# Designing a minibinder against a universal stress protein

How do you get a small protein to grip a surface that mixes greasy side chains with polar groups? Burying the greasy parts pays, but every polar group stripped of water needs a new partner. That is the problem at this site on a universal stress protein from Desulfopila sp. IMCC35006.

Target sequence: MIRRGIPMKNIQRIVVGIDFSDYSPKILEYASWVAENNSAEIVAVNVINQTRIEEVAADLNDEHFTSEVVQKFIQDETQKRQQQLTELLPQWVSAEVSFRTVVKNGIPYEQILQVVDDEKADILVISSRGRTNFQDYMFGTTAEKIFRHSPISVLSCNLL

Starting minibinder, 64 residues: MERREAEVQITFRKPSPDQEQIYEQLLELLLPFLRPRKPNFTVREEPRTDGGSRRVSIELSPPP

Modelled complex:
Amino acid sequence: MIRRGIPMKNIQRIVVGIDFSDYSPKILEYASWVAENNSAEIVAVNVINQTRIEEVAADLNDEHFTSEVVQKFIQDETQKRQQQLTELLPQWVSAEVSFRTVVKNGIPYEQILQVVDDEKADILVISSRGRTNFQDYMFGTTAEKIFRHSPISVLSCNLL
Amino acid sequence: MERREAEVQITFRKPSPDQEQIYEQLLELLLPFLRPRKPNFTVREEPRTDGGSRRVSIELSPPP
């Protein structure tokens, strides 16, 4: 069978959203396979959820809540998650594939899409596992917000 | 997790030649990659009404 010629659009950069769930290894395998076959770079992003930051701020027991305490939390959490990413990616990403890791803080879908824009990503890979009722004030999941707002193709995986 | 089903979805928002090329690349790459682990799968395409988005689902169903 003669294929149409090699696709003109090259996949050169893949952003992968990592939440450290049981699905993170699986979506990394998919991203790695796509990256390997296109000589693309993977940018793995994790987001420190804004609600988690607000919980830390609310747990502070005085008017001495200051930006220093919150900033220290963000700094420490960023270092911890950066280490987790650096340990995770080599386990599931082919040695032939270059990768970088990014930790952001804020609203997950907004921060993930900001990384997509900043990195000029060609595809975004995420887990679409739904969240339960504790977060239903947002009217959906991070994945649904990404599907609605992403400027690029989104590859997702979920357990049924 | 030997018995869990997984759904892989490819969603893109706007019909354009670039997005269609990436969609074709993803399908061509992912189907052979999935075969050794999940020998049976179904591809289903679902048009969406929100601005021309398309969703393609790859459903992995191992035998009972």

All structures and binding effects here come from computation, not experiment. Each variant is made from the best design so far. Replacements are always in the binder, which begins with no reliably predicted position on the target.

## A6S/I22H/E24L

Introduced into the starting design, A6S/I22H/E24L produces a predicted loss in binding. Position 6 lies in the binder's first strand, and 22 and 24 lie in its helix. Neither design docks convincingly, so contacts cannot explain the result, and the replacements are dropped.

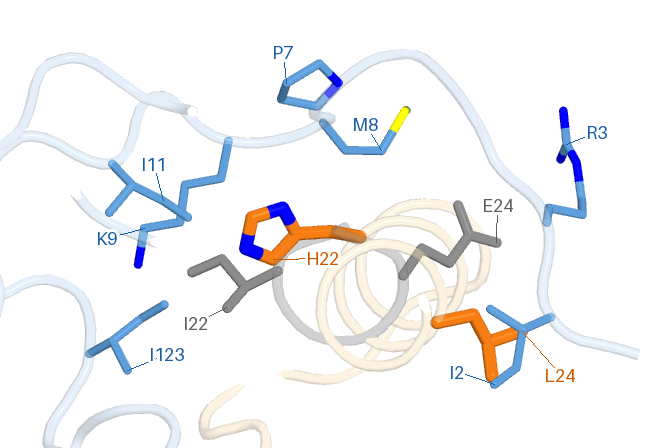
I22H/E24L, with old side chains in gray, new ones in orange, and target residues including Met8, Lys9, Ile11 and Ile123 in blue. In every panel, a dashed line is a polar contact in that particular model; only those that persist from model to model count as bonds in the text.

## I10A/I22V

In this model, I10A/I22V appears to leave the binder worse at binding than the start. Both replacements trim hydrophobic side chains, in the first strand and helix respectively. That could cost packing, but there is no trustworthy complex to check.

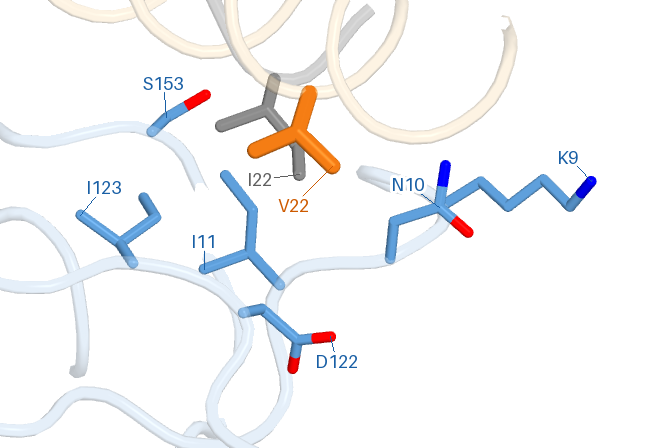
I22V near target Lys9, Ile11, Asp122 and Ile123.

## Q19R

The binder bearing Q19R is predicted to engage the target less tightly than the start does. A neutral amide in the helix becomes a longer, positively charged side chain. Placement remains uncertain, so no particular clash can be blamed.

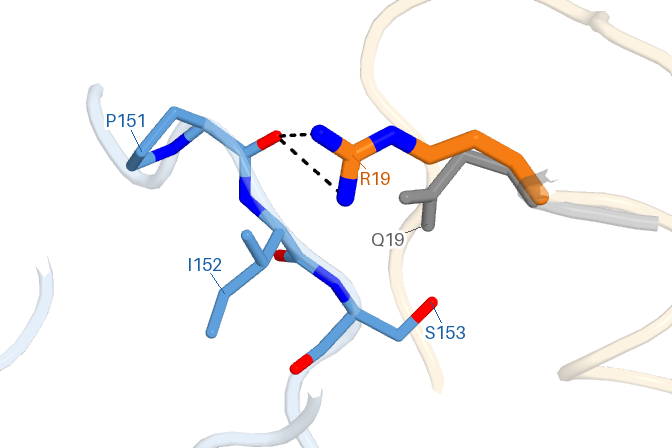
Q19R near target Pro151, Ile152 and Ser153.

## I10A

Predicted affinity for the I10A variant goes down, so this replacement is unfavorable even without I22V. Alanine suits a strand less well than isoleucine and buries less surface. Either could matter, though the binding geometry is still unresolved.

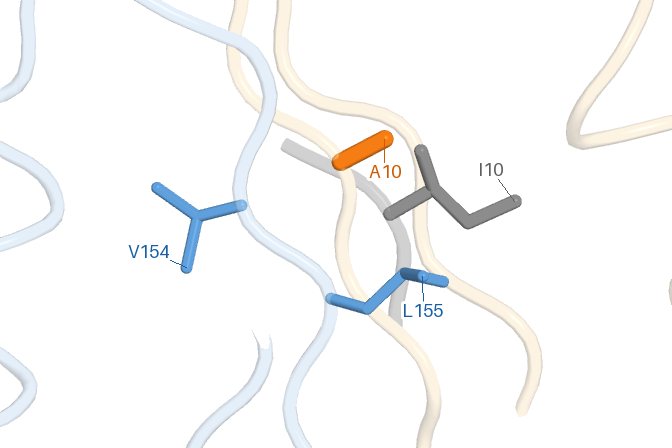
I10A beside target Val154 and Leu155.

## I22T/L26I

Added to the starting design, I22T/L26I produces a loss in computed binding. Threonine makes helix position 22 more polar, while isoleucine adds branching near the backbone at 26, which helices tend to dislike. Without a credible complex, these remain guesses.

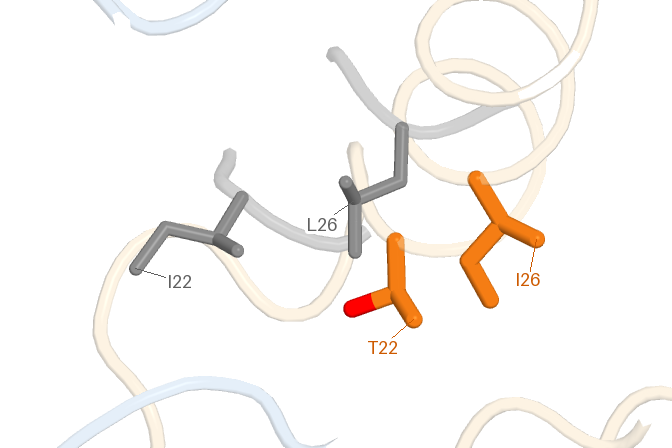
I22T/L26I, with the old binder laid onto the new pose and no target residue near enough to draw.

## E7D/L29F

E7D/L29F appears to leave the modelled binder worse at binding. It shortens an acidic side chain in the first strand and puts an aromatic ring on the helix. There are no dependable contacts to interpret, and the start remains the best design so far.

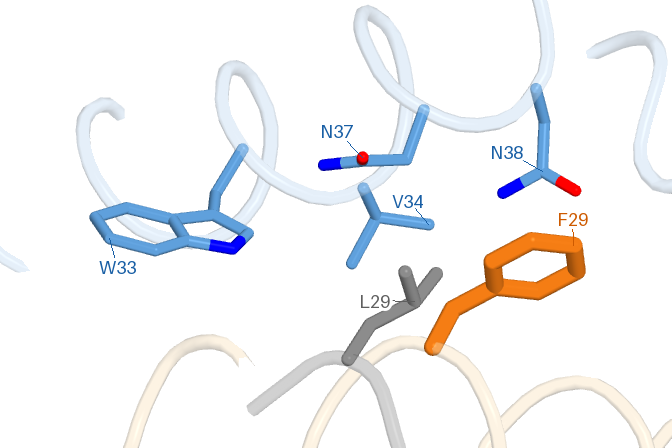
L29F near target Trp33, Val34, Asn37 and Asn38.

## Q9H/F12Q/Q21Y

The binder bearing Q9H/F12Q/Q21Y is predicted to engage the target more tightly than the start does. It now takes up a defined position. In its first strand, His9 hydrogen-bonds backbone to backbone with target Ser156, and Gln12 hydrogen-bonds to target Ser153. On its helix, Tyr21 just grazes target Met8.

The backbone bonding suggests that the binder's strand pairs with the target's, as in a β-sheet. That bond does not require histidine, and no single replacement can take the credit. All three are carried forward.

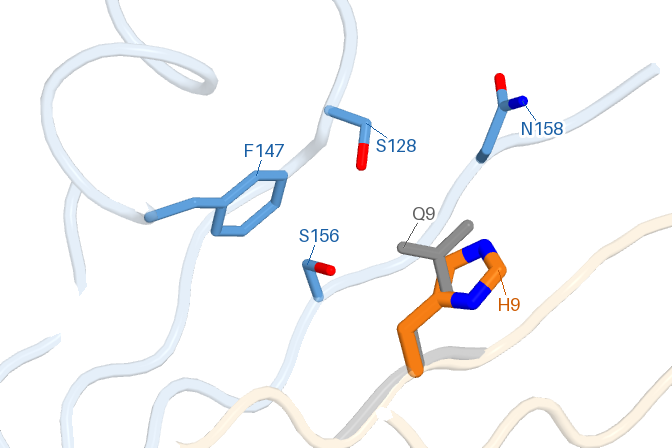
Q9H with target Ser128, Phe147, Ser156 and Asn158.

## V8A

Predicted affinity for the V8A variant goes down sharply. Binder Val8, in the pairing strand, rests against target Tyr30, and with alanine there the binder no longer docks reliably. A β-branched hydrophobic residue probably helps both by covering the ring and by keeping the strand extended. Valine stays.

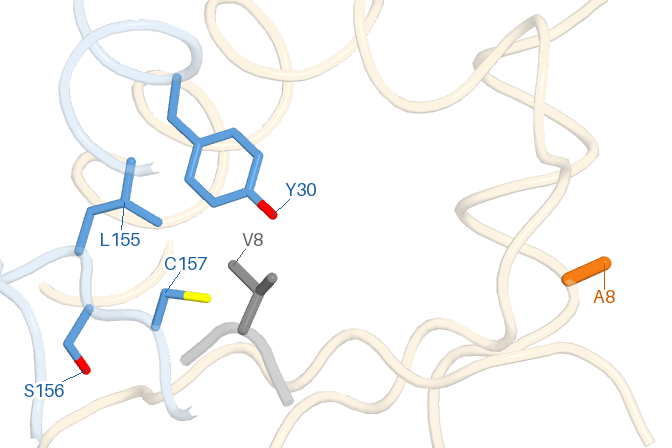
V8A laid onto the earlier design's pose, with target Tyr30, Leu155, Ser156 and Cys157.

## E7D/I22A/L30V

Introduced into the best design so far, E7D/I22A/L30V produces a predicted loss in binding. Beforehand, the backbone of binder Glu7 pairs with target Asn158, while binder helix residues Ile22 and Leu30 lean on target Ile11 and Leu155, respectively. Afterward, the placement is uncertain. Smaller hydrophobic residues may leave gaps, and aspartate is a poor strand former, but the effects cannot be separated. None is kept.

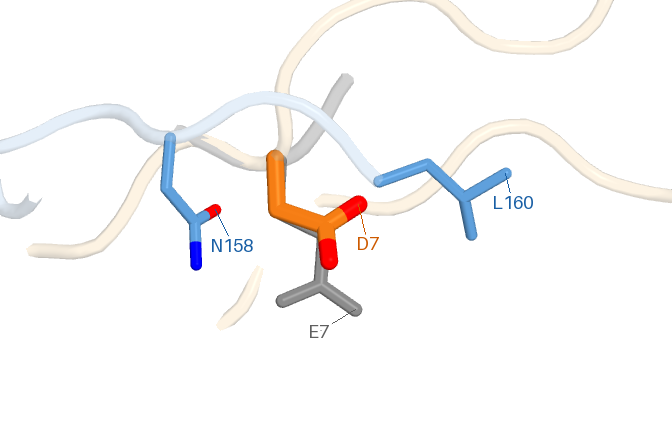
E7D beside target Asn158 and Leu160.

## Y21T

In this model, Y21T appears to leave the binder no better or worse at binding. This helix position gives up its faint touch on target Met8 and finds no lasting partner. Binder Glu5 also loses its backbone bond to target Leu160, and binder Arg37 its salt bridge to target Glu29. These contacts seem dispensable, but with no clear gain, Tyr21 stays.

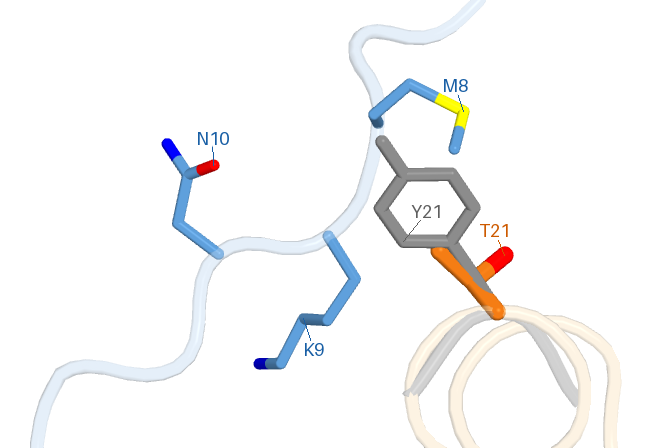
Y21T near target Met8, Lys9 and Asn10.

## Y21L

The binder bearing Y21L is expected to engage the target about as tightly as the best design so far does. Leucine settles against target Met8 and Lys9, and binder Ile22 gains contact with target Ile123. Since neither more nor less contact at position 21 makes much difference, it looks like a tolerant rim position. Tyrosine is again retained.

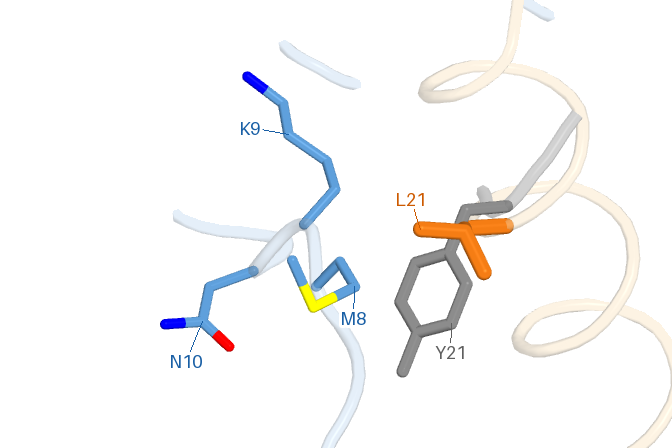
Y21L near target Met8, Lys9 and Asn10.

## A6H/V8I

Predicted affinity for the A6H/V8I variant goes up substantially. In the first strand, binder Ala6 lies against target Leu159, whereas His6 reaches target Lys26 and Cys157 and hydrogen-bonds to Tyr30. Binder Ile8 keeps valine's contact with that same tyrosine.

Elsewhere, binder Arg13 and Gln19 gain hydrogen bonds to the target backbone at His149 and Asp122, respectively, while the binder's Glu5 backbone bond and Arg37 salt bridge disappear. Plausibly, the new pair suits both sides of tyrosine's chemistry, offering a polar partner and more hydrophobic cover. Both replacements are carried forward, their individual shares unknown.

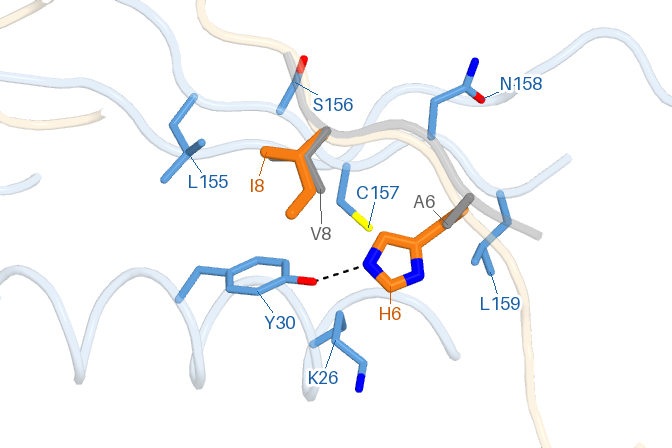
A6H/V8I with target residues including Lys26, Tyr30, Cys157 and Leu159.

## F33P

Placed in the best design so far, F33P produces a large loss in predicted binding. Binder Phe33 sits against target Tyr30 and Trp33, while proline holds no persistent contact and, lacking a backbone NH, may distort the helix. The binder's newly gained Arg13 and Gln19 bonds also go. Added contacts from its Glu5, Ile8 and Gln12 do not compensate, so phenylalanine stays.

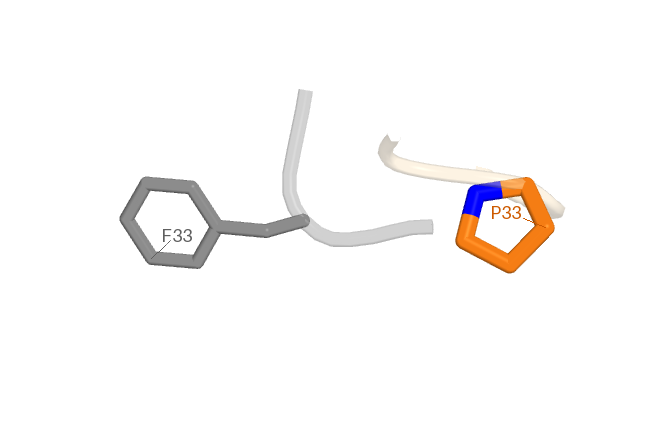
F33P, with the old binder laid onto the new pose and no target residue close enough to show.

## E7R/L29Y/L34S

In this model, E7R/L29Y/L34S appears to leave the binder much worse at binding. Binder Arg7 keeps the strand pairing but trades packing against target Leu160 for a salt bridge to Asp136. In the helix, Tyr29 retains leucine's contacts with target Val34 and Asn37 and adds a hydrogen bond to Asn38, but loses the bond from its backbone to target Trp33. Binder Ser34 gives up a light touch on target Tyr30.

The binder's Arg13 and Gln19 bonds vanish too, although its Ile8 and Gln12 gain contacts. The culprit is unclear, and the set is discarded despite its attractive new polar interactions.

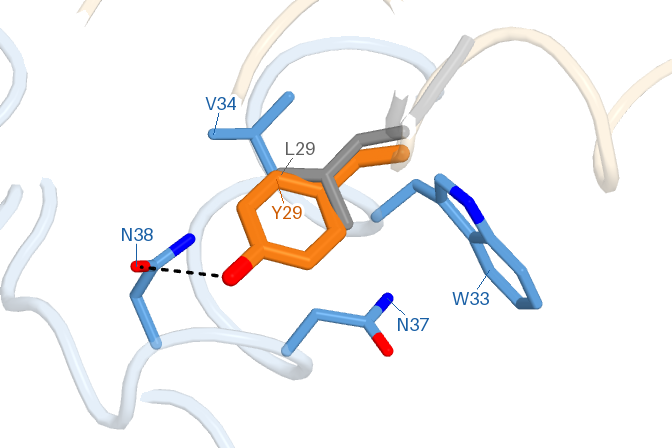
L29Y with target Trp33, Val34, Asn37 and Asn38.

## T11V/D18E

The binder bearing T11V/D18E is predicted to engage the target less tightly than the best design so far does. In the strand, Val11 preserves threonine's contact with target Phe147 and backbone pairing with Val154. In the helix, Glu18 turns a marginal contact with target Lys9 into a salt bridge. Binder Ile8 gains target Leu155, while binder Gln19 loses its bond to target Asp122. These contacts do not readily explain the decline, and neither replacement is kept.

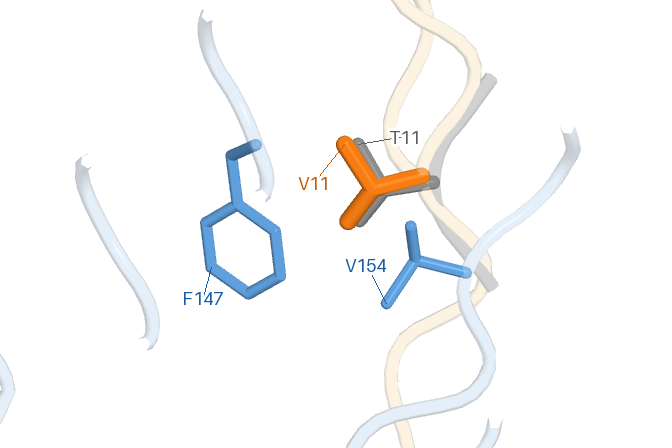
T11V beside target Phe147 and Val154.

## E5L/F33G/P36L

Predicted affinity for the E5L/F33G/P36L variant falls steeply. Binder Leu5, in a loop, gains packing and a backbone bond with target Leu160, while helix position 36 has no stable target contact either way. Binder Gly33 loses target Tyr30 and only skims Trp33, and binder Leu29 loses its backbone bond to that tryptophan. Taken with F33P, this makes the missing phenyl ring the likeliest cause, though the other replacements may contribute. All are dropped.

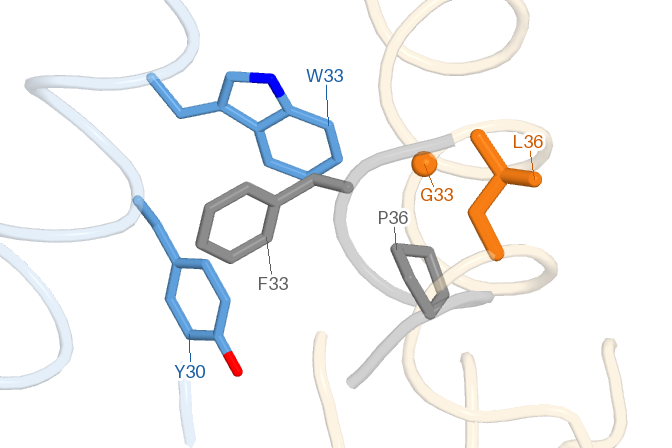
F33G/P36L with target Tyr30 and Trp33.

## E7M

Introduced into the best design so far, E7M produces a gain in predicted binding. Like glutamate, binder Met7 pairs through its backbone with target Asn158 and lies against Leu160. Binder Glu59, in the third strand, now touches that leucine too. An uncharged, flexible side chain is probably a better neighbor for leucine than a carboxylate is. Met7 is carried forward.

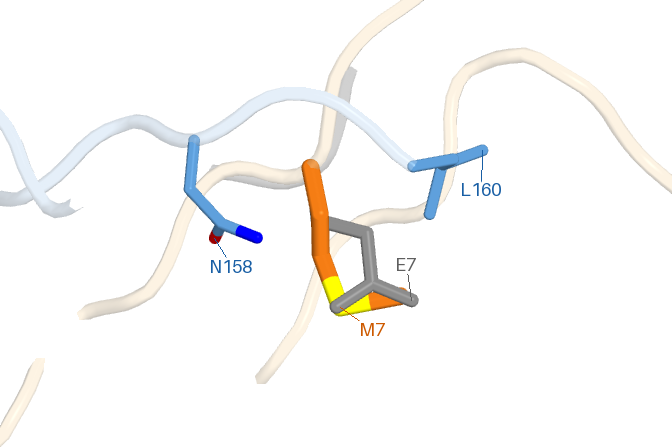
E7M beside target Asn158 and Leu160.

## Q25R

In this model, Q25R appears to leave the binder worse at binding. On the binder's helix, Gln25 only brushes target Lys9, Ile11 and Asn38. Arginine presses against Ile11, but binder Leu26 loses its own contact there, suggesting that a better hydrophobic partner has been displaced. Gln25 stays.

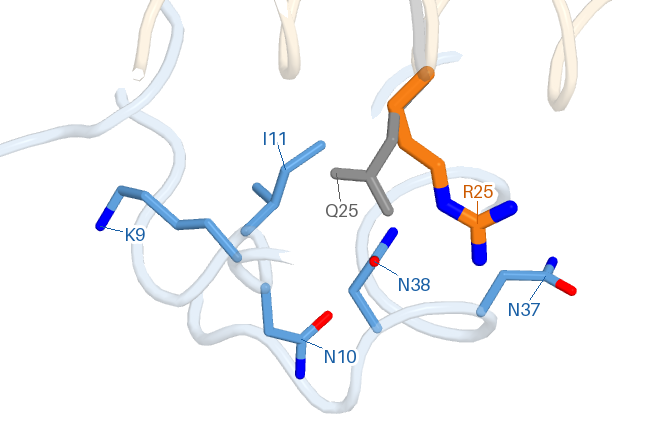
Q25R near target Lys9, Asn10, Ile11, Asn37 and Asn38.

## The resulting design

The best design overall carries A6H/E7M/V8I/Q9H/F12Q/Q21Y. It has a confidently modelled interface and is predicted to bind far better than the start.

Final sequence: MERREHMIHITQRKPSPDQEYIYEQLLELLLPFLRPRKPNFTVREEPRTDGGSRRVSIELSPPP

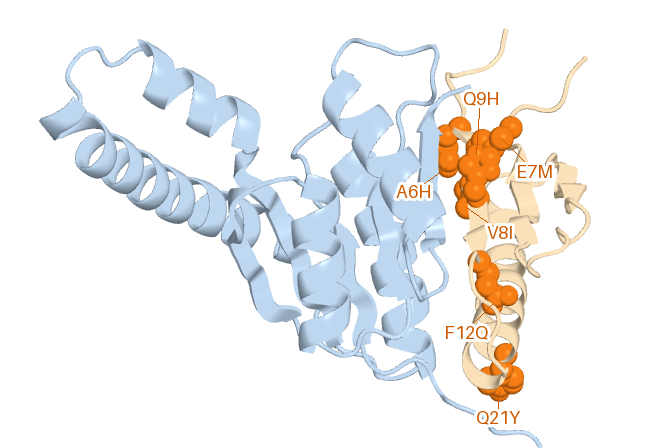
The whole final complex, with the target in pale blue, the binder in pale orange and side chains that differ from the start as orange spheres.

## What this target wants from a binder

The predictions favor a strand that pairs with the target's own, with binder positions 7, 9 and 11 bonding through the backbone to target Asn158, Ser156 and Val154. Along it, they favor histidine at 6 together with a β-branched hydrophobic residue at 8, both meeting target Tyr30, and nonpolar methionine at 7 beside target Leu160.

On the binder's helix, they favor keeping aromatic Phe33 against target Tyr30 and Trp33. The binder's aliphatic Ile22, Leu26, Leu29 and Leu30 cover a patch that includes target Ile11, Val34, Ile123 and Leu155. Its polar Arg13 and Gln19 supply hydrogen bonds to the target backbone, while position 21 accepts tyrosine, threonine or leucine about equally.

The predictions argue against shrinking binder positions 8 or 10, removing the ring at 33, or placing arginine at 19 or 25. They also favor preserving hydrophobic packing and backbone bonds over chasing salt bridges, since both variants that add one are predicted to bind less well overall.